# Nanobody mutations at a helical site on 3-oxoadipate enol-lactonase 2

The target is 3-oxoadipate enol-lactonase 2 from Moraxella cuniculi, possibly a single domain of the protein. Its site is a helical surface that mixes small and hydrophobic residues with polar and charged ones.

Target sequence: MLEQGLKNIANSAPSRWFGKDFIVHHGAVVARLVDILAHQNTNGYAACCQALAVADVRNKLGNINTPLLSIGGEFDLITPISDAQFIADNIPNAAIATIAASHISNLERPDGFNAIIERFLCTNYY

Starting binder, a 116-residue nanobody: QVQLVESGGGLVQPGGRLRLSCAASGFTSDHYTAQWYRQSPGTERELVAAIFVGYGYTDYGDSVKGRFTISRDNAKTTVYLEMNSLKPEDTATYYCSAVDYLGEYWGRGTQVTVSS

Predicted starting complex, target first:
């Protein structure tokens, strides 16, 4: 019962994870991720969804005192830029960066993602 | 076993139209990219058009954009290339290709000749 729902979720997920251009040209990566998700333990997946449904740490963000980088995908419909901005606005030593990608920006834009990380590390740990 | 079989090539006058078909079988899901490539003698293969079969998302090479359309049927067993406003420089062998997470597959090709 729940297994059929996970297959449906997995088959539709790529359009939320990646831009059309990536999906068309990197179909092998997309298909592998779908296969991985579709074969997850169904009860474990449901438990993770339950945990996410009740989680809220917004009132604890101010307790983070280390440097933090919030990275938002410009086309991310799952966690939009406004979510990344909210994190950066509520953590004392936080910065925001944006990247021309959807939800899985490290796979979609690896060079840009790595450059953002390198700049953050160089600024804050040298 | 994945098989790709092209058809629909032929001789056509400049400004004419053709539709190429690629019968695709042996895939375990519709999560794969099908492509049309073309090659003229003495040149490298050129990507013409691509479609992610599962969603129908498409992309095109610059030289054919606006003139060619890639599509697939509702059953997702055939990929088409609709070729309009054909030019002599479109003359080539056209290959159906596909890529999934298990491998890359090629058809045998079909000849398109655009000539007076």
């Amino acid at each position: 019962m729940l297994e059929q729902g996970l297959k449906n979720i997995a088959n539709s997920a790529p359009s939320r994870w990646f831009g059309k251009d990536f999906i068309v040209h990197h179909g092998a990566v997309v298909a592998r991720l779908v296969d991985i998700l579709a074969h997850q333990n169904t009860n474990g997946y449901a438990a993770c969804c339950q945990a996410l449904a009740v989680a809220d740490v917004r009132n604890k963000l101010g307790n983070i005192n280390t440097p933090l980088l919030s990275i938002g995908g410009e086309f991310d419909l799952i966690t939009p830029i406004s979510d990344a901005q909210f994190i950066a606005d509520n953590i004392p030593n936080a910065a925001i960066a944006t990247i021309a990608a959807s939800h899985i920006s490290n796979l979609e834009r690896p060079d840009g993602f790595n450059a953002i990380i390198e700049r953050f590390l160089c600024t804050n740990y040298y | 076993q994945v098989q790709l079989v092209e058809s629909g090539g032929g001789l056509v006058q400049p400004g004419g139209r053709l539709r190429l078909s690629c019968a695709a079988s042996g895939f375990t899901s519709d999560h794969y990219t099908a492509q049309w490539y073309r090659q003229s003698p003495g040149t490298e293969r050129e990507l013409v058009a691509a479609i992610f079969v599962g969603y129908g998302y498409t992309d095109y090479g610059d030289s054919v954009k606006g003139r060619f359309t890639i599509s697939r049927d509702n059953a997702k067993t055939t990929v088409y290339l609709e070729m309009n406003s054909l030019k002599p420089e479109d003359t080539a062998t056209y290959y159906c290709s596909a890529v999934d997470y298990l491998g890359e597959y090629w058809g045998r090709g079909t000849q398109v000749t655009v000539s007076s």

Numbering is sequential along each chain and follows no antibody scheme. All structures and effects on binding described here are computed, not measured.

The site runs from target N11 to D35. The starting binder meets it with H31 and T33 in CDR1, with F52, Y55, Y57 and D59 in CDR2, and with Y101 in CDR3. Each variant adds one binder mutation to the best design so far and is compared with that design.

## Contacts across the three loops

The first variant, Y101→F, removes the hydroxyl from a ring that rests on target A28, A31 and R32. The prediction is that this leaves binding about unchanged, and Y101 stays. Phenylalanine keeps all three contacts, suggesting that the hydroxyl adds little.

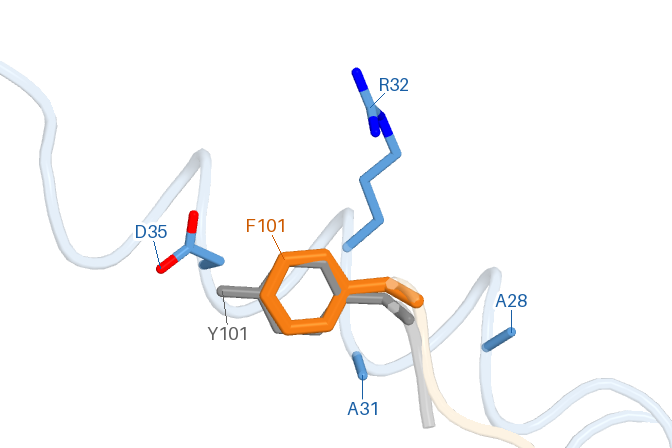
Y101→F near target A28, A31, R32 and D35, with the old side chain in gray, the new one in orange and target residues in blue. These views use one predicted model apiece and draw its polar contacts as dashes; the text follows the consensus of the predictions, so the two can differ.

D59→E lengthens an acid that touches and hydrogen-bonds to target H25, close to the like charge of target D21. If the binder acquires it, the complex is expected to be far less stable. The variant has no reliable placement on the target. The extra methylene may spoil the hydrogen bond or bring the two negative charges closer.

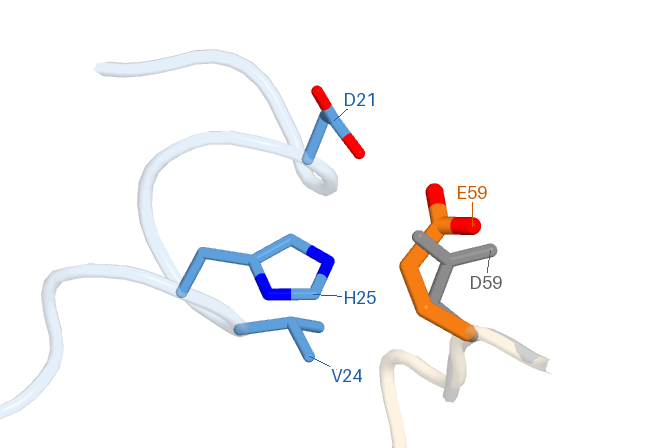
D59→E laid onto the earlier design's pose, with target D21, V24 and H25.

T33→I replaces a threonine that hydrogen-bonds to the backbone of target V24. Predicted binding is much lower, with no dependable bound arrangement. Isoleucine is also β-branched, but it is larger and has no hydroxyl, so a lost hydrogen bond and crowding are both plausible causes.

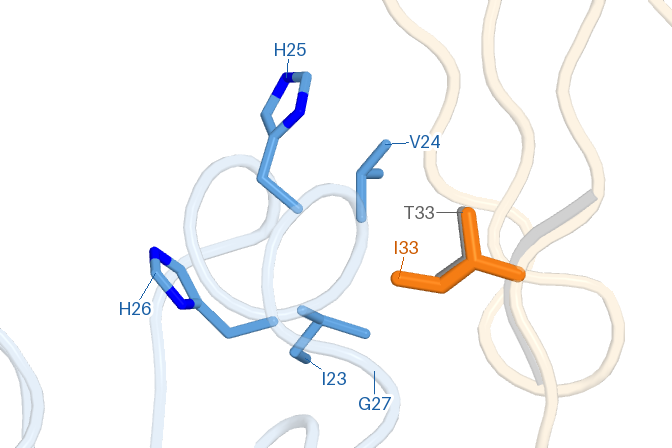
T33→I laid onto the earlier design's pose, beside target I23 through G27.

D100→T removes a charge from a residue that only grazes target A28. With this mutation applied, modelled binding is roughly maintained, and D100 is kept. Threonine is just as peripheral, and although binder Y101 gains a contact with target D35, no clear benefit follows.

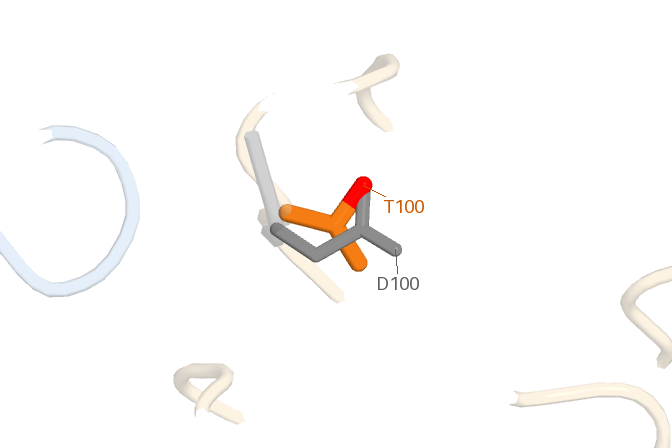
D100→T, with no target residue close enough to be drawn.

H31→R alters a histidine that hydrogen-bonds to the backbone of target N11 and lies against N11, A31 and V34. The calculation indicates that this weakens binding, and it leaves the binder's position uncertain. A long, flexible, charged side chain probably suits this partly nonpolar patch less well than the compact ring does.

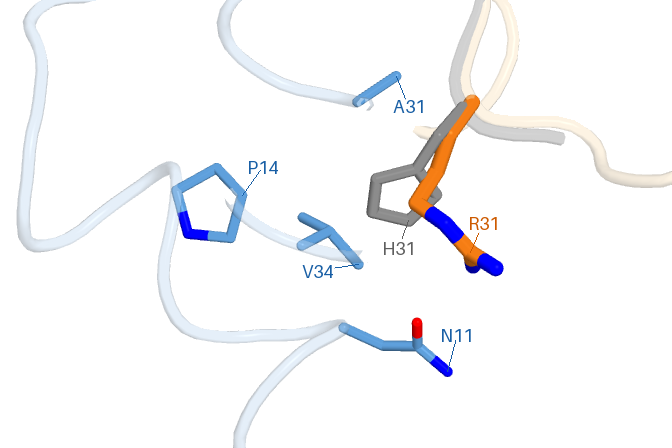
H31→R near target N11, P14, A31 and V34.

## The aromatic contacts and their neighbours

F52→Y adds a hydroxyl to the ring that covers target I23, V24 and G27. Assuming this mutation, the complex is predicted to be more stable, and the variant becomes the best design so far. Y52 keeps those contacts and also reaches target V30. Elsewhere, binder H31 gains a hydrogen bond to target N11, while binder Y101 leaves target A28 to touch and hydrogen-bond with D35. The gain may reflect both wider coverage and a small resettling of the interface.

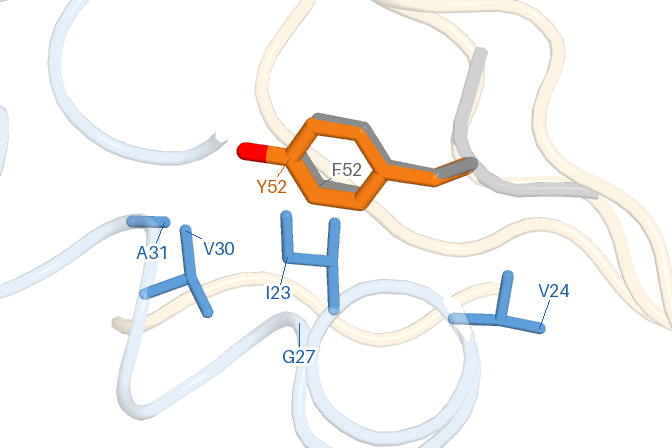
F52→Y with target I23, V24, G27, V30 and A31.

Y101→F is tested again, now that the tyrosine contacts target A31, R32 and D35 and hydrogen-bonds to the last of these. Computed binding is about steady, so Y101 remains. Phenylalanine retains the three contacts without the hydrogen bond, which implies that this bond contributes little.

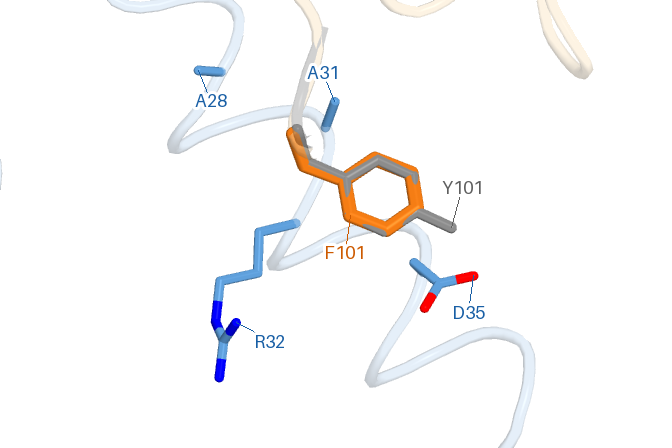
Y101→F beside target A28, A31, R32 and D35.

Y55→S shortens a residue that lies against target P14, S15 and I23 and hydrogen-bonds to the backbone of N11 and S12. With serine in place, predicted binding is sharply reduced, and no convincing complex forms in the model. Serine has a hydroxyl, but presumably cannot reach the same backbone or replace the ring's surface.

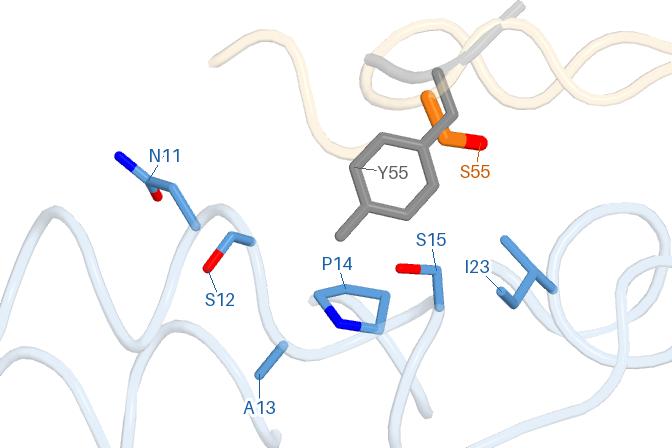
Y55→S with target N11 through S15 and I23.

Y52→V exchanges the ring spanning target I23, V24, G27 and V30 for a small branched group. The prediction is that binding weakens greatly, and the binder cannot be placed with confidence. Because target G27 has no side chain, it leaves a shallow opening on the helix that a flat ring can cover and valine probably cannot.

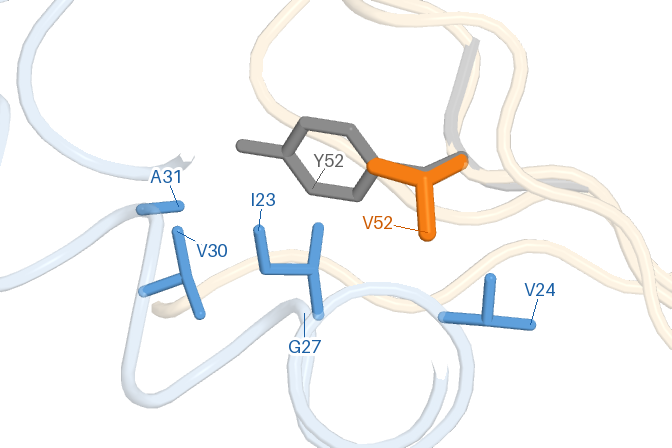
Y52→V laid onto the earlier design's pose, with target I23, V24, G27 and V30.

D100→T returns on the Y52 background, where the aspartate still makes only glancing contact with target A28. The complex is expected to be about as stable as before, and the mutation is not carried forward. T100 remains marginal, while binder Y101 regains its contact with target A28. The charge at position 100 appears to matter little.

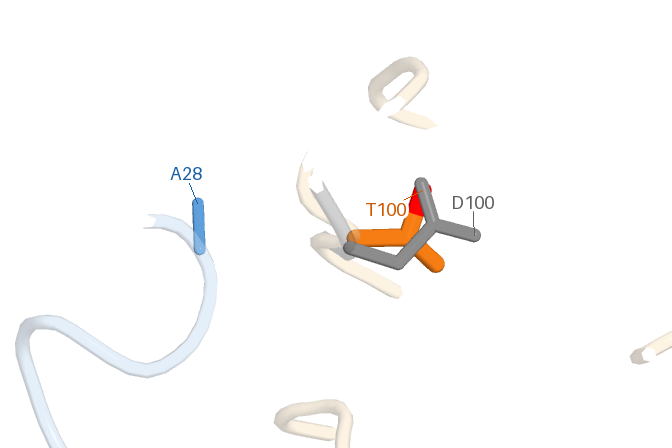
D100→T next to target A28.

Y52→I puts a larger aliphatic residue than valine in place of the ring over target I23, V24, G27 and V30. Modelled binding is far lower, again without a trustworthy pose. Together with the valine result, this suggests that hydrophobicity is insufficient without the ring's shape and reach.

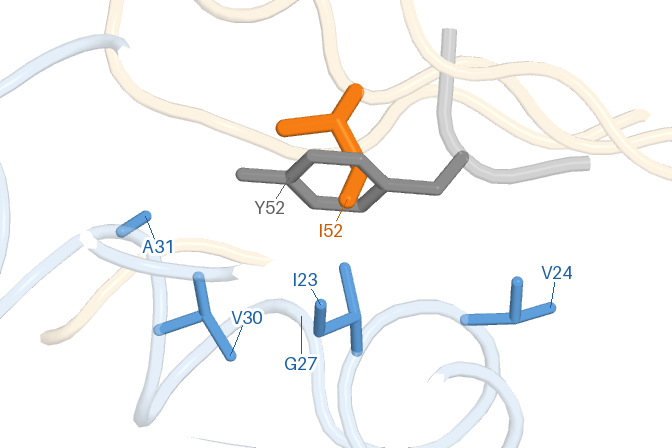
Y52→I near target I23, V24, G27 and V30.

Y55→W enlarges the aromatic residue that sits on target P14, S15 and I23 and bonds to the backbone of N11 and S12. With this mutation applied, expected binding is greatly reduced, and no well-defined complex emerges. Serine keeps a hydroxyl and tryptophan keeps aromatic character, yet neither substitutes, so the site likely needs a ring of tyrosine's size with a hydroxyl at its tip.

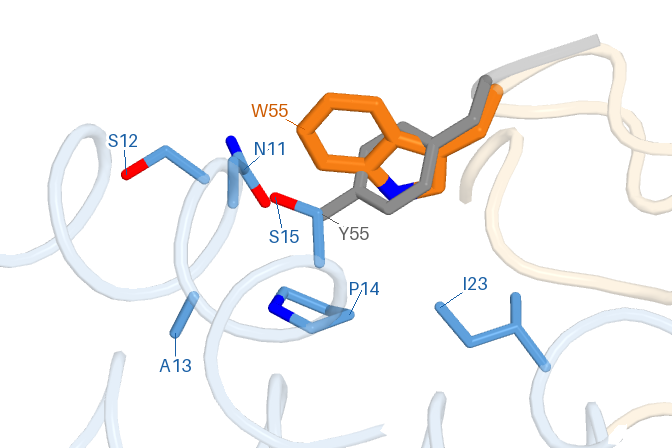
Y55→W beside target N11, S12, P14, S15 and I23.

## Charged and small residues around the interface

D59→Y replaces the acid that bonds to target H25, removing the like-charge pairing with target D21. The calculation indicates much weaker binding, with the binder's placement unresolved. Glutamate and tyrosine differ in charge but are both longer than aspartate, so a short side chain that fits against H25 seems to matter more than relieving repulsion.

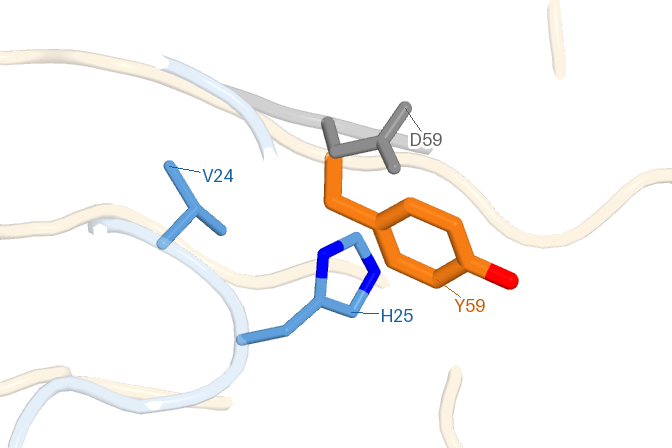
D59→Y with target V24 and H25.

Y101→R introduces a positive charge where tyrosine touches target A31, R32 and D35 and hydrogen-bonds to D35. If the binder acquires it, the complex is predicted to be more stable, making this the best design so far. R101 preserves all three contacts and forms a salt bridge with D35. The charge pair probably contributes more than the neutral hydrogen bond did, despite the nearby positive charge of target R32.

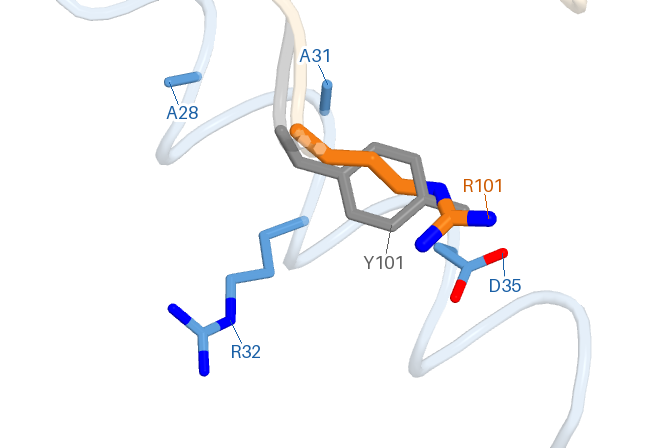
Y101→R with target A28, A31, R32 and D35.

A50→L enlarges a residue that just brushes target V24 and H25. Predicted binding is much lower, and no credible bound pose is found. Leucine probably overfills the gap, showing that a light contact need not mean spare room.

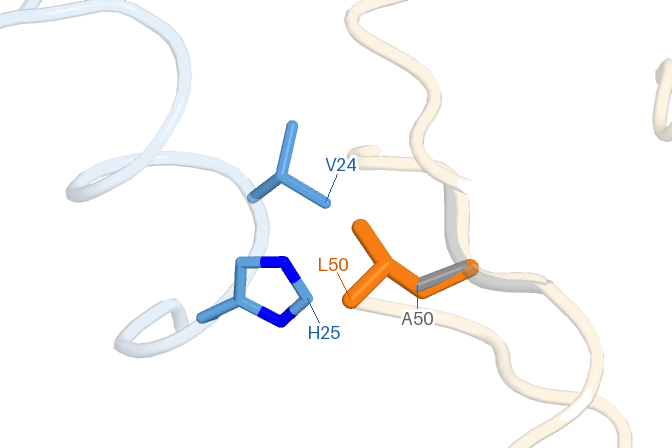
A50→L laid onto the earlier design's pose, near target V24 and H25.

## The CDR2 loop

G54→A adds a methyl group at a position with no consistent target contact. With it applied, modelled binding is enhanced, and A54 joins Y52 and R101 in the best design so far. Alanine makes no consistent contact either, so the contacts do not explain the gain. One possibility is that it restricts the loop carrying binder Y52 and Y55.

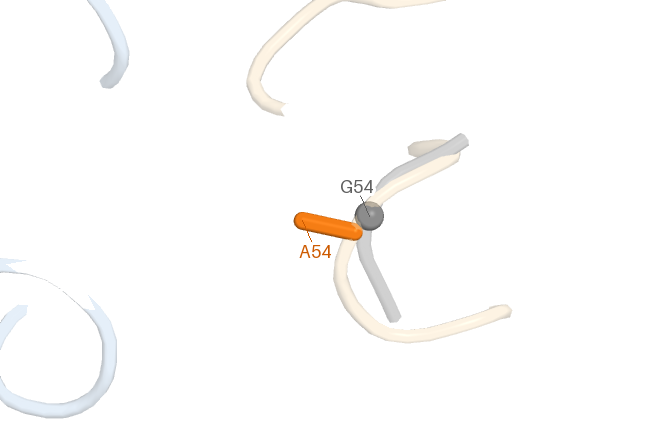
G54→A, with no target residue near enough to be shown.

Y52→D places a short acid where the ring covers target I23, V24, G27 and V30. The prediction is that this weakens binding severely, leaving no reliable pose. Like valine and isoleucine, aspartate lacks the ring, and it would also bring a charge against a nonpolar surface.

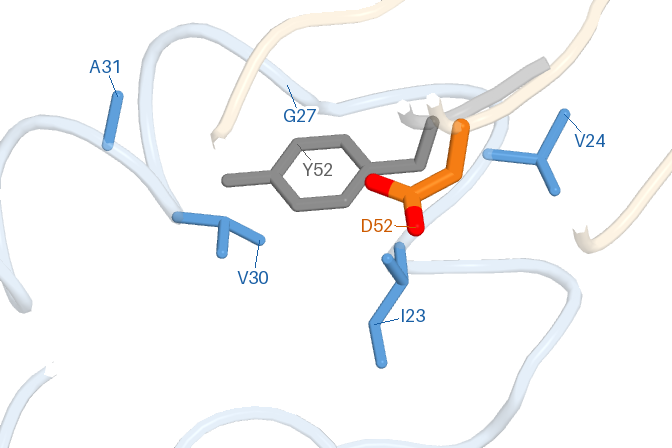
Y52→D near target I23, V24, G27 and V30.

Y57→Q substitutes a flexible amide for the ring lying against target K20 and I23. Assuming this mutation, the complex is expected to be far less stable. Q57 still touches target K20 but trades I23 for V24. Its narrower, polar side chain likely makes a poor replacement for the ring's broad contact with isoleucine and the lysine's hydrocarbon stem.

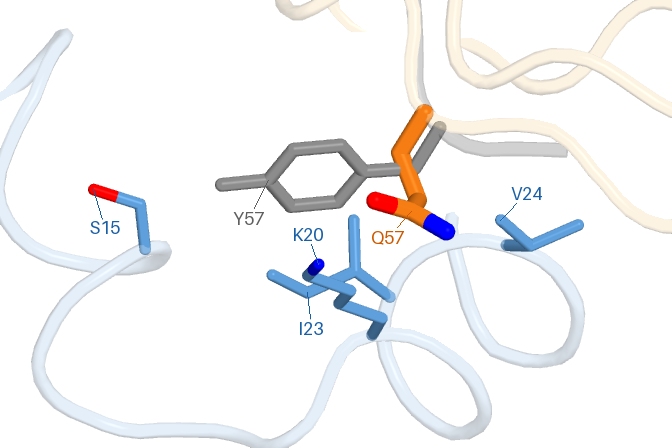
Y57→Q with target S15, K20, I23 and V24.

## What the target wants from a binder

The best design overall carries F52→Y, G54→A and Y101→R. It is predicted to bind far better than the starting binder, and its modelled interface is moderately confident.

Final sequence: QVQLVESGGGLVQPGGRLRLSCAASGFTSDHYTAQWYRQSPGTERELVAAIYVAYGYTDYGDSVKGRFTISRDNAKTTVYLEMNSLKPEDTATYYCSAVDRLGEYWGRGTQVTVSS

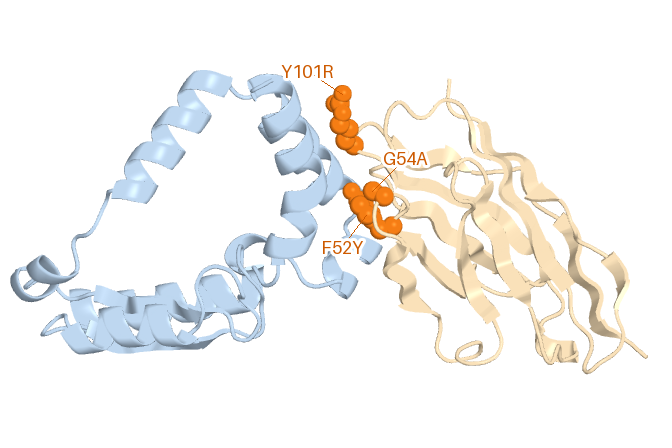
The final complex, with the target in pale blue, the binder in pale orange and the side chains that differ from the start as orange spheres.

The predictions favor three binder aromatics around target I23. Position 52 needs a ring, preferably tyrosine, to span target I23, V24, G27 and V30. Y55 covers target P14 and S15 while bonding to the N11 backbone, and Y57 lies against target K20.

Around these, the predictions favor compact polar residues in the binder: H31 at target N11, A31 and V34, T33 at the backbone of target V24, and D59 at target H25. At binder position 101, either ring is tolerated, but arginine paired with target D35 is preferred. Binder V99 touches target A28 but is untested, position 100 accepts aspartate or threonine, and alanine is favored over glycine at 54 for reasons that remain uncertain.

The changes to avoid, according to the predictions, are removing the rings at binder positions 52, 55 and 57, enlarging the ring at 55, and placing longer or bulkier side chains at 31, 33, 50 and 59.